A binder at this site on an NADH-dependent flavin reductase from Alphaproteobacteria faces a mixed chemical problem: it must cover aromatic and aliphatic patches while accommodating the lysine, arginine and histidine side chains among them. All structures here were predicted, and every outcome came from comparing computed interfaces rather than from measurement.

Target sequence: MTVPATQGIGIADFKAAMRALPAQVAVISAQAGDLRIAMTATAVTSLSAEPAQLLICVHKMARPAAVIRDAGAFAVNLVSSAQMAVANQCALPALTPEQRFEQGTWTRSDSLGQPLLDGALVNFDCRLVSQAEHGTHYVFVGLIEAVRFAQGKPLLYHDASYREVGPRLDALHLEWDSATRGF

Starting minibinder, 65 residues: DKYKEQLKAMGAPKAMFELIFEPDLAERAYSASNRHADTTDEDEKAELFQQIKDVFAEFKRREAQ

Predicted complex (target, then binder):
Amino acid sequence: MTVPATQGIGIADFKAAMRALPAQVAVISAQAGDLRIAMTATAVTSLSAEPAQLLICVHKMARPAAVIRDAGAFAVNLVSSAQMAVANQCALPALTPEQRFEQGTWTRSDSLGQPLLDGALVNFDCRLVSQAEHGTHYVFVGLIEAVRFAQGKPLLYHDASYREVGPRLDALHLEWDSATRGF
Amino acid sequence: DKYKEQLKAMGAPKAMFELIFEPDLAERAYSASNRHADTTDEDEKAELFQQIKDVFAEFKRREAQ
């Protein structure tokens, strides 16, 4: 017996609440054989430090789910603010899987053979270690086997808009206030 | 291609971010989008693209309410 879909808050409140949550824009990429896929997403979070794991949430009808399972692997690419065109391309509906790779340049990872977006702030090369279905989405847990870094500023998504990181607040203001108050 | 330009004009990348919060619309959009990408039948492509546009139009109507 399944629990009815209406046990939580309504969709309008949920959407409004989630728009208040800022997120790093990522592109999820995976390759099984000759088939590769990329999809822009924000549902990425660290999960564990030991072992080093992250998770992603992927809509059950989105193409990456099957490719991730078939590959047993996936990559998470943290998009820089200079790469908004890649994020837009990988979010467009009605593209073939290969058309999503027409923006940016991509290199296969050494260990797991997954497509990595060149120039991304971080590429996480992940082995799939578990998956679970929750409502409209799958949760995929990945063991982080390798990382690659590049210089850049994060591309954020907040309040239905792309954003950049603003000025650092805690080193200048809080430290100065504490020092002057201590006198 | 002309489909890509129309999608950009409708704000499709941001709309896709937001559709996950509209379960019925998300299902329709993913279904039509996946099939549109796979078919080589031009009449079917046009029909599926109209379905994607209908989803975005309904999304915009809900935003205005």
């Amino acid at each position: 017996m399944t629990v009815p879909a209406t046990q939580g808050i309504g969709i309008a409140d949920f959407k409004a609440a989630m728009r208040a949550l800022p997120a790093q824009v990522a592109v999820i990429s995976a390759q099984a054989g000759d088939l590769r896929i990329a999809m822009t997403a924000t549902a990425v979070t660290s999960l564990s430090a030991e072992p080093a794991q992250l998770l992603i949430c992927v809509h059950k009808m989105a193409r990456p789910a099957a490719v991730i399972r078939d590959a047993g692997a996936f990559a998470v690419n943290l998009v820089s603010s200079a790469q908004m065109a890649v994020a837009n391309q990988c979010a467009l509906p009605a593209l073939t899987p290969e058309q999503r790779f027409e923006q940016g340049t991509w290199t296969r990872s050494d260990s797991l053979g997954q497509p990595l977006l060149d120039g991304a702030l971080v590429n996480f090369d992940c082995r799939l270690v578990s998956q679970a279905e929750h409502g409209t989405h799958y949760v995929f847990v990945g063991l982080i086997e390798a990382v690659r870094f590049a210089q850049g500023k994060p591309l954020l998504y907040h309040d239905a808009s792309y954003r950049e990181v603003g000025p650092r607040l805690d080193a200048l203001h809080l430290e100065w206030d504490s020092a002057t108050r201590g006198f | 291609d002309k489909y890509k330009e129309q999608l950009k004009a409708m704000g499709a990348p941001k709309a896709m971010f937001e559709l996950i919060f509209e379960p019925d619309l998300a299902e329709r959009a993913y279904s039509a989008s996946n099939r549109h990408a796979d078919t080589t039948d031009e009449d079917e492509k046009a029909e599926l693209f109209q379905q994607i546009k209908d989803v975005f139009a309904e999304f915009k109507r809900r935003e205005a309410q």

In the starting model, the binder's first helix lay against target L92 and P93, while its second reached target F14, K15, M18, Y157 and Y162. Its third helix ran past target H59 to R63 and the loop around target A94, and its fourth reached target P93, K15 and R19. Each variant was made from, and compared with, the best design so far.

The first variant combined F17→S and F21→E in helix 2. Binder F17 had rested against target T40, T42, Y157 and Y162, and F21 against target F14, K15 and M18. The modelled interface deteriorated, and the pair was dropped. S17 offered only a hydrogen bond to target Y157, and E21 no longer reached target M18. Lost nonpolar contact was the likely cost, though neither mutation was tested alone.

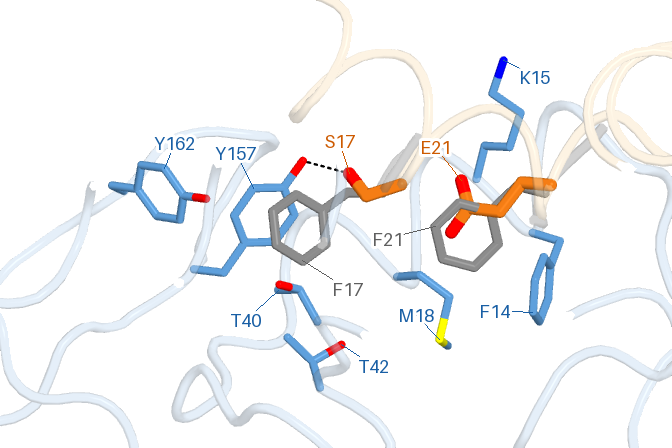
F21→E and F17→S, with old side chains gray, new ones orange, and target F14, K15, M18, T40, T42, Y157 and Y162 blue. In every panel, a dashed line is a polar contact in that particular model; the text goes by what most predictions agree on, which may be fewer bonds.

D1→I changed the binder's N-terminal residue, which had grazed target Q99, and H36→F changed a helix 3 residue lying against target A94. Predicted binding was about the same, and neither was kept. I1 found no stable partner, while F36 met the same alanine, apparently exchanging one ring for another to little effect.

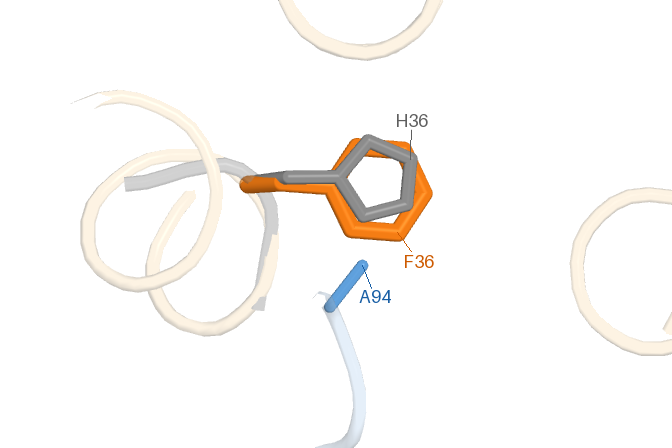
H36→F beside target A94.

F21→V shortened the side chain facing target F14, K15 and M18, while I52→N altered a helix 4 residue at the fringe of target P93 and A94. This variant was a far poorer predicted binder and was discarded. It could not be placed reliably on the target, so its contacts were uncertain. Valine may have been too short for the patch, or asparagine may have disturbed the binder's own packing.

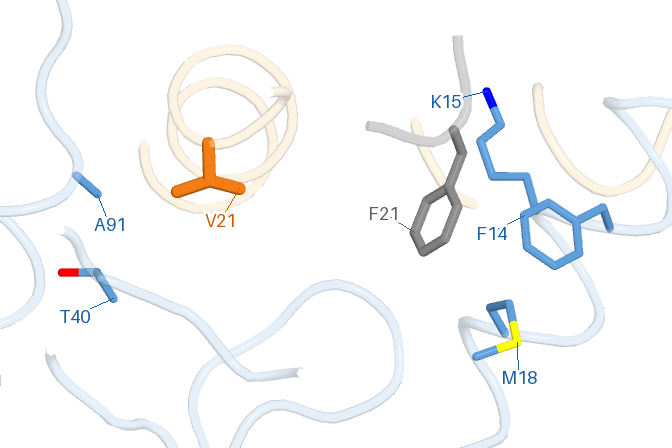
F21→V, with the variant laid onto the earlier design's pose, near target F14, K15 and M18.

H36→M, on its own, replaced the binder histidine next to target A94. The modelled interface improved, and the mutation was carried forward. M36 touched the same alanine, and binder F56 lost contact with target P93, so the contacts did not explain the gain. A flexible nonpolar chain may have fitted there better than the ring of histidine or phenylalanine.

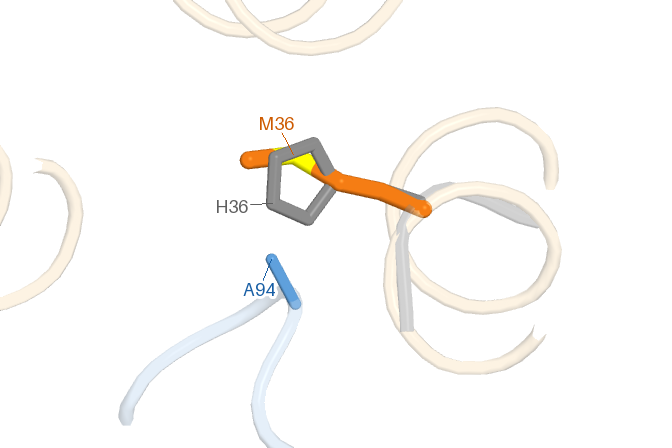
H36→M beside target A94.

In helix 1, K8→Y replaced a lysine that leaned on target L92. The modelled interface was essentially unchanged, and lysine stayed. Y8 reached target N88 as well as L92, and binder K14 gained contact with target Y162, but the added coverage seemed to be worth little.

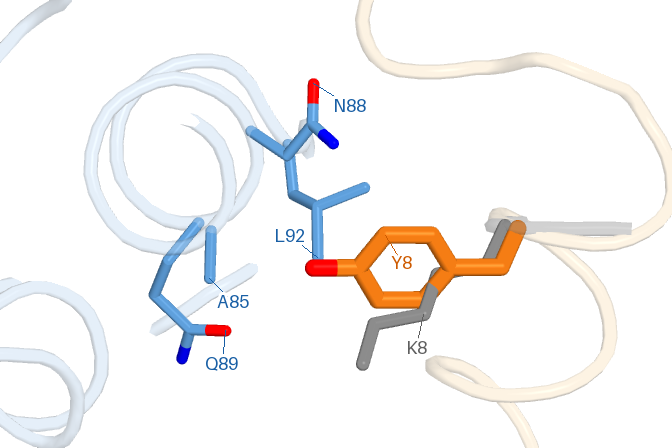
K8→Y near target A85, N88, Q89 and L92.

E18→A removed a helix 2 glutamate that had formed a salt bridge with target R19, hydrogen-bonded to target Y157 and touched target A160. The result was a poorer predicted binder, so E18 was retained. Alanine only brushed Y157, which suggested that the glutamate's charge and reach had been useful beside the arginine.

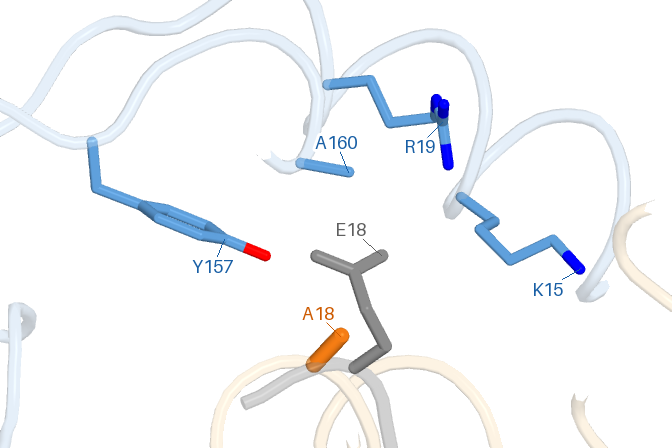
E18→A near target K15, R19, Y157 and A160.

K14→M and F17→V came together in helix 2, where K14 had touched target A160 and F17 had met target T40, Y157 and Y162. Predicted binding held roughly level, and the pair was not adopted. V17 retained only Y157, whereas M14 spread over target Y157, S161 and Y162. Methionine may have made up for the missing ring, or a smaller nonpolar residue may have sufficed at position 17.

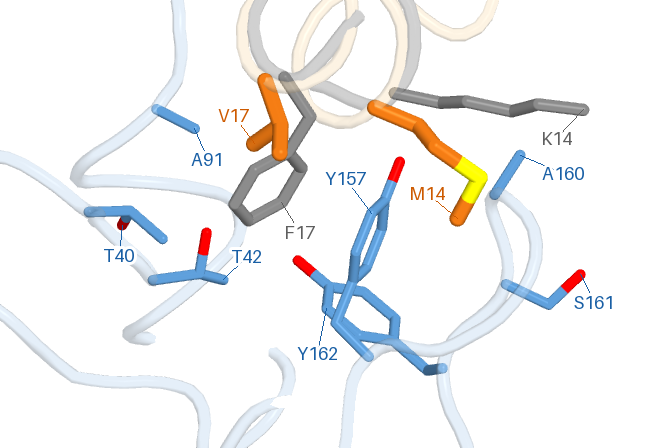
F17→V and K14→M among target T40, Y157, A160, S161 and Y162.

Another variant paired K14→I, at the lysine beside target A160, with F21→Y, at the ring against target F14, K15 and M18. It was a better predicted binder, and both mutations joined M36 in the best design so far. I14 settled against target Y162, while Y21 preserved the phenylalanine's partners. An aliphatic group against the target tyrosine plausibly helped, but the credit could not be divided.

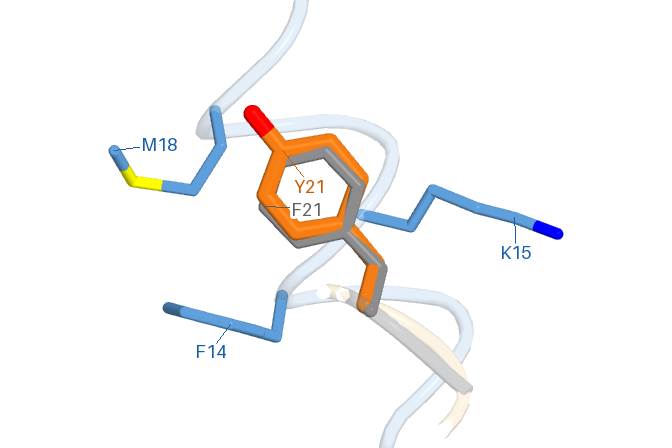
F21→Y facing target F14, K15 and M18.

Y21→H changed that same ring, and E22→D shortened the adjoining loop residue, which had a salt bridge to target K15. The modelled interface neither improved nor deteriorated appreciably, so Y21 and E22 remained. H21 still met target F14, K15 and M18, and D22 kept the salt bridge. A ring followed by an acid appeared to be enough here, with some latitude in size.

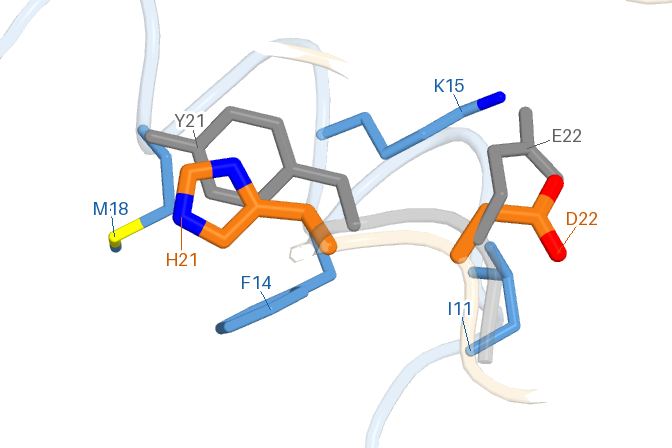
Y21→H and E22→D near target I11, F14, K15 and M18.

I20→E in helix 2 was combined with A29→L in helix 3. Binder I20 had only skimmed target H137, and A29 had no consistent partner. The modelled interface improved, and both were carried forward. E20 hydrogen-bonded to target H137 and L29 reached target P93, although binder E18 lost its hydrogen bond to target Y157. Either the new polar contact or leucine's cover of the nonpolar proline ring could have accounted for the gain.

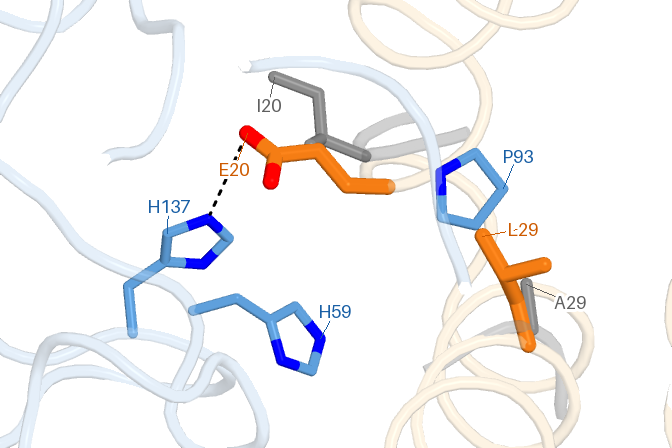
I20→E and A29→L with target H59, P93 and H137.

E20→T then replaced the glutamate bonded to target H137. It made little difference to predicted binding, and E20 stayed. T20 made only glancing contact with target H59 and H137. The hydrogen bond therefore seemed dispensable, pointing indirectly to L29 as the more useful half of the preceding pair.

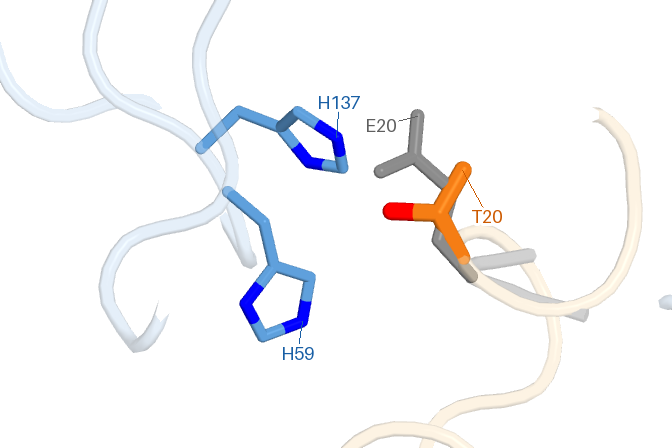
E20→T near target H59 and H137.

E22→Y replaced the loop acid paired with target K15, and Y30→L replaced a helix 3 ring lying across target H59, M61 and A62. A poorer predicted binder resulted, and it was set aside. Y22 made a hydrogen bond to K15 in place of the salt bridge, and L30 no longer reached A62. Loss of the charge pair, reduced coverage or both could have been responsible.

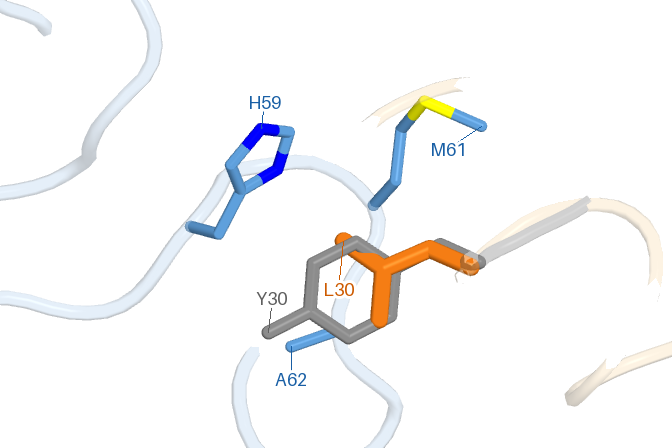
Y30→L against target H59, M61 and A62.

K4→Y changed a helix 1 residue touching target L92, alongside P13→Q at a helix 2 residue touching target N88 and L92. The variant was a comparable predicted binder and was not taken further. Both new residues kept the old partners, and Y4 added a hydrogen bond to target Q89. Binder S33, however, lost its bond to the backbone of target A94, so gains and losses may have cancelled.

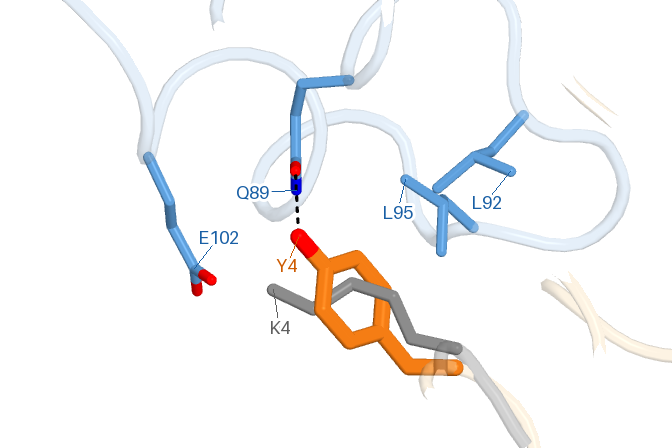
K4→Y near target Q89, L92, L95 and E102.

E22→G and D38→P each replaced a salt-bridging acid, the former paired with target K15 and the latter, in helix 3, with target R63. The modelled interface deteriorated sharply, and both acids were retained. G22 scarcely reached target I11, P38 had no lasting contact, and the contacts of helix 2 shifted. Besides removing charge pairs, the mutations may have affected the backbone, since glycine loosens loops and proline disrupts helices.

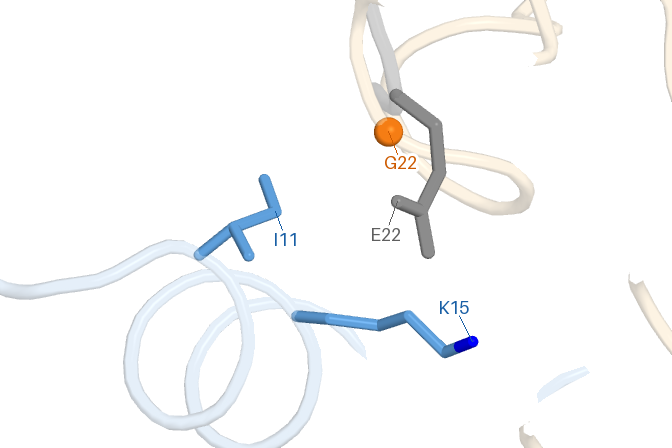
E22→G near target I11 and K15.

S33→W and N34→Q enlarged neighbouring residues in helix 3. S33 had touched target P93 and hydrogen-bonded to the backbone of target A94, while N34 had bonded to the backbone of target M61 and lain against target R63. This was a much poorer predicted binder and was dropped. W33 contacted target L92, P93, A94 and R100 and bonded to the backbone of target L95, but both original hydrogen bonds disappeared, and Q34 only grazed R63. The shorter polar side chains probably suited the spacing better, though either mutation might have dominated.

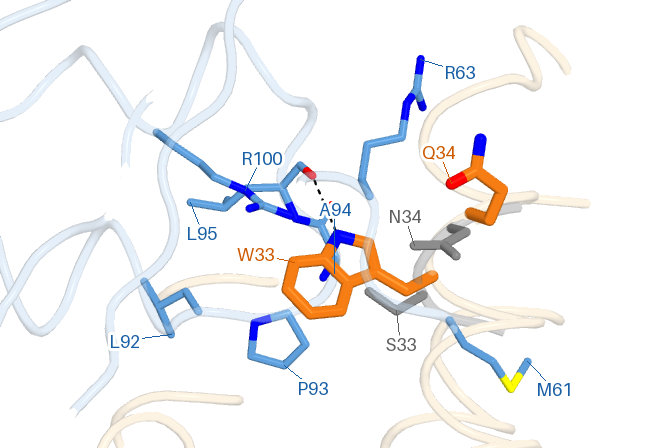
S33→W and N34→Q among target M61, R63, L92, P93, A94, L95 and R100.

F17→D replaced the ring that by then met target T40, A41, T42, Y157 and Y162, and E63→Y replaced a helix 4 acid bridging to target K15 and R19. The modelled interface deteriorated greatly, so neither was kept. D17 hydrogen-bonded to T42 and touched Y157 but lost its other partners, while Y63 rested on R19 with no salt bridge. Placing a charge among largely uncharged residues and withdrawing one from a basic patch were both plausible costs.

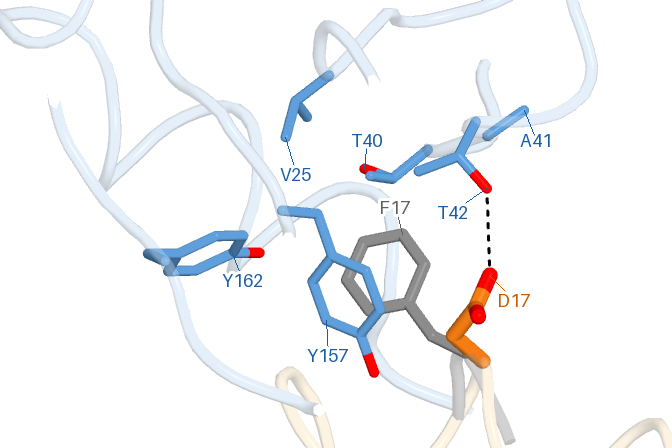
F17→D among target V25, T40, A41, T42, Y157 and Y162.

K8→E reversed the charge of the helix 1 residue beside target L92. Predicted binding hardly moved, and K8 remained. E8 touched the same leucine, and together with the earlier tyrosine this suggested a position with little chemical preference.

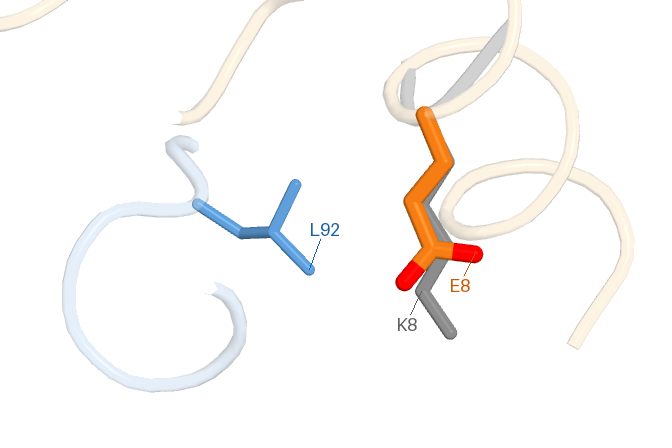
K8→E beside target L92.

E18→D shortened the acid that lay along target K15 and formed a salt bridge with target R19, while L29→A trimmed the leucine on target P93. The variant was a poorer predicted binder and was not adopted. D18 kept the salt bridge and gained a hydrogen bond to target Y157, whereas A29 lost steady contact with the target. Uncovering P93 was the likelier cause, although a cost from the shorter acid could not be excluded.

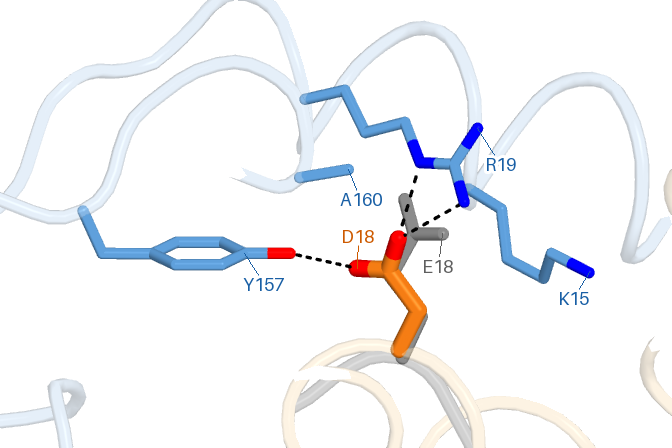
E18→D near target K15, R19, Y157 and A160.

The best design overall carried K14→I, I20→E, F21→Y, A29→L and H36→M. It was a far better predicted binder than the starting design, and its interface was modelled with confidence.

Final sequence: DKYKEQLKAMGAPIAMFELEYEPDLAERLYSASNRMADTTDEDEKAELFQQIKDVFAEFKRREAQ

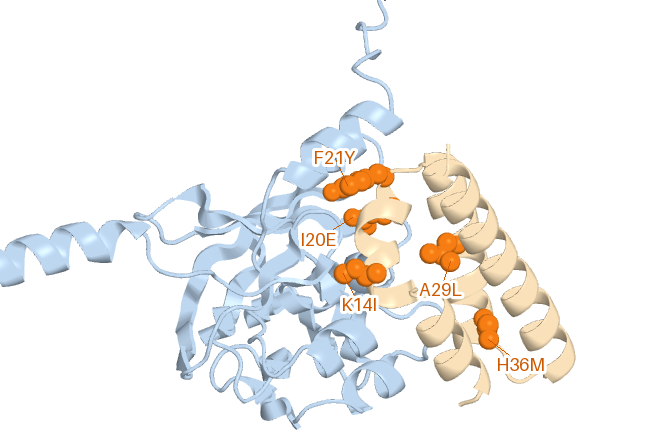
The whole final complex, with the target pale blue, the binder pale orange and side chains that differ from the start as orange spheres.

Against this target, the predictions favored an interface carried mainly by binder helices 2 and 3. Helix 3 did best with methionine at 36 against target A94, the only gain traced to a single mutation, and leucine at 29 over target P93. Helix 2 did best with nonpolar residues at 14 and 17 against target Y157 and Y162, and a ring at 21 against target F14, K15 and M18. Around these contacts, the predictions favored keeping acids at binder positions 18, 22 and 63 for target K15 and R19, and at 38 for target R63. They also favored keeping binder Y30 and the short polar residues at 33 and 34 that bonded to the target backbone. Apart from positions 18 and 36, these preferences rested on paired mutations and were less certain.

Binder positions 1, 4, 8, 13 and 20 tolerated the substitutions tried. The changes to avoid, as far as the models showed, were small polar or acidic residues at 17, loss of the ring at 21, removal of the salt-bridging acids, and added bulk at 33 and 34 together, even when it reached more of the target.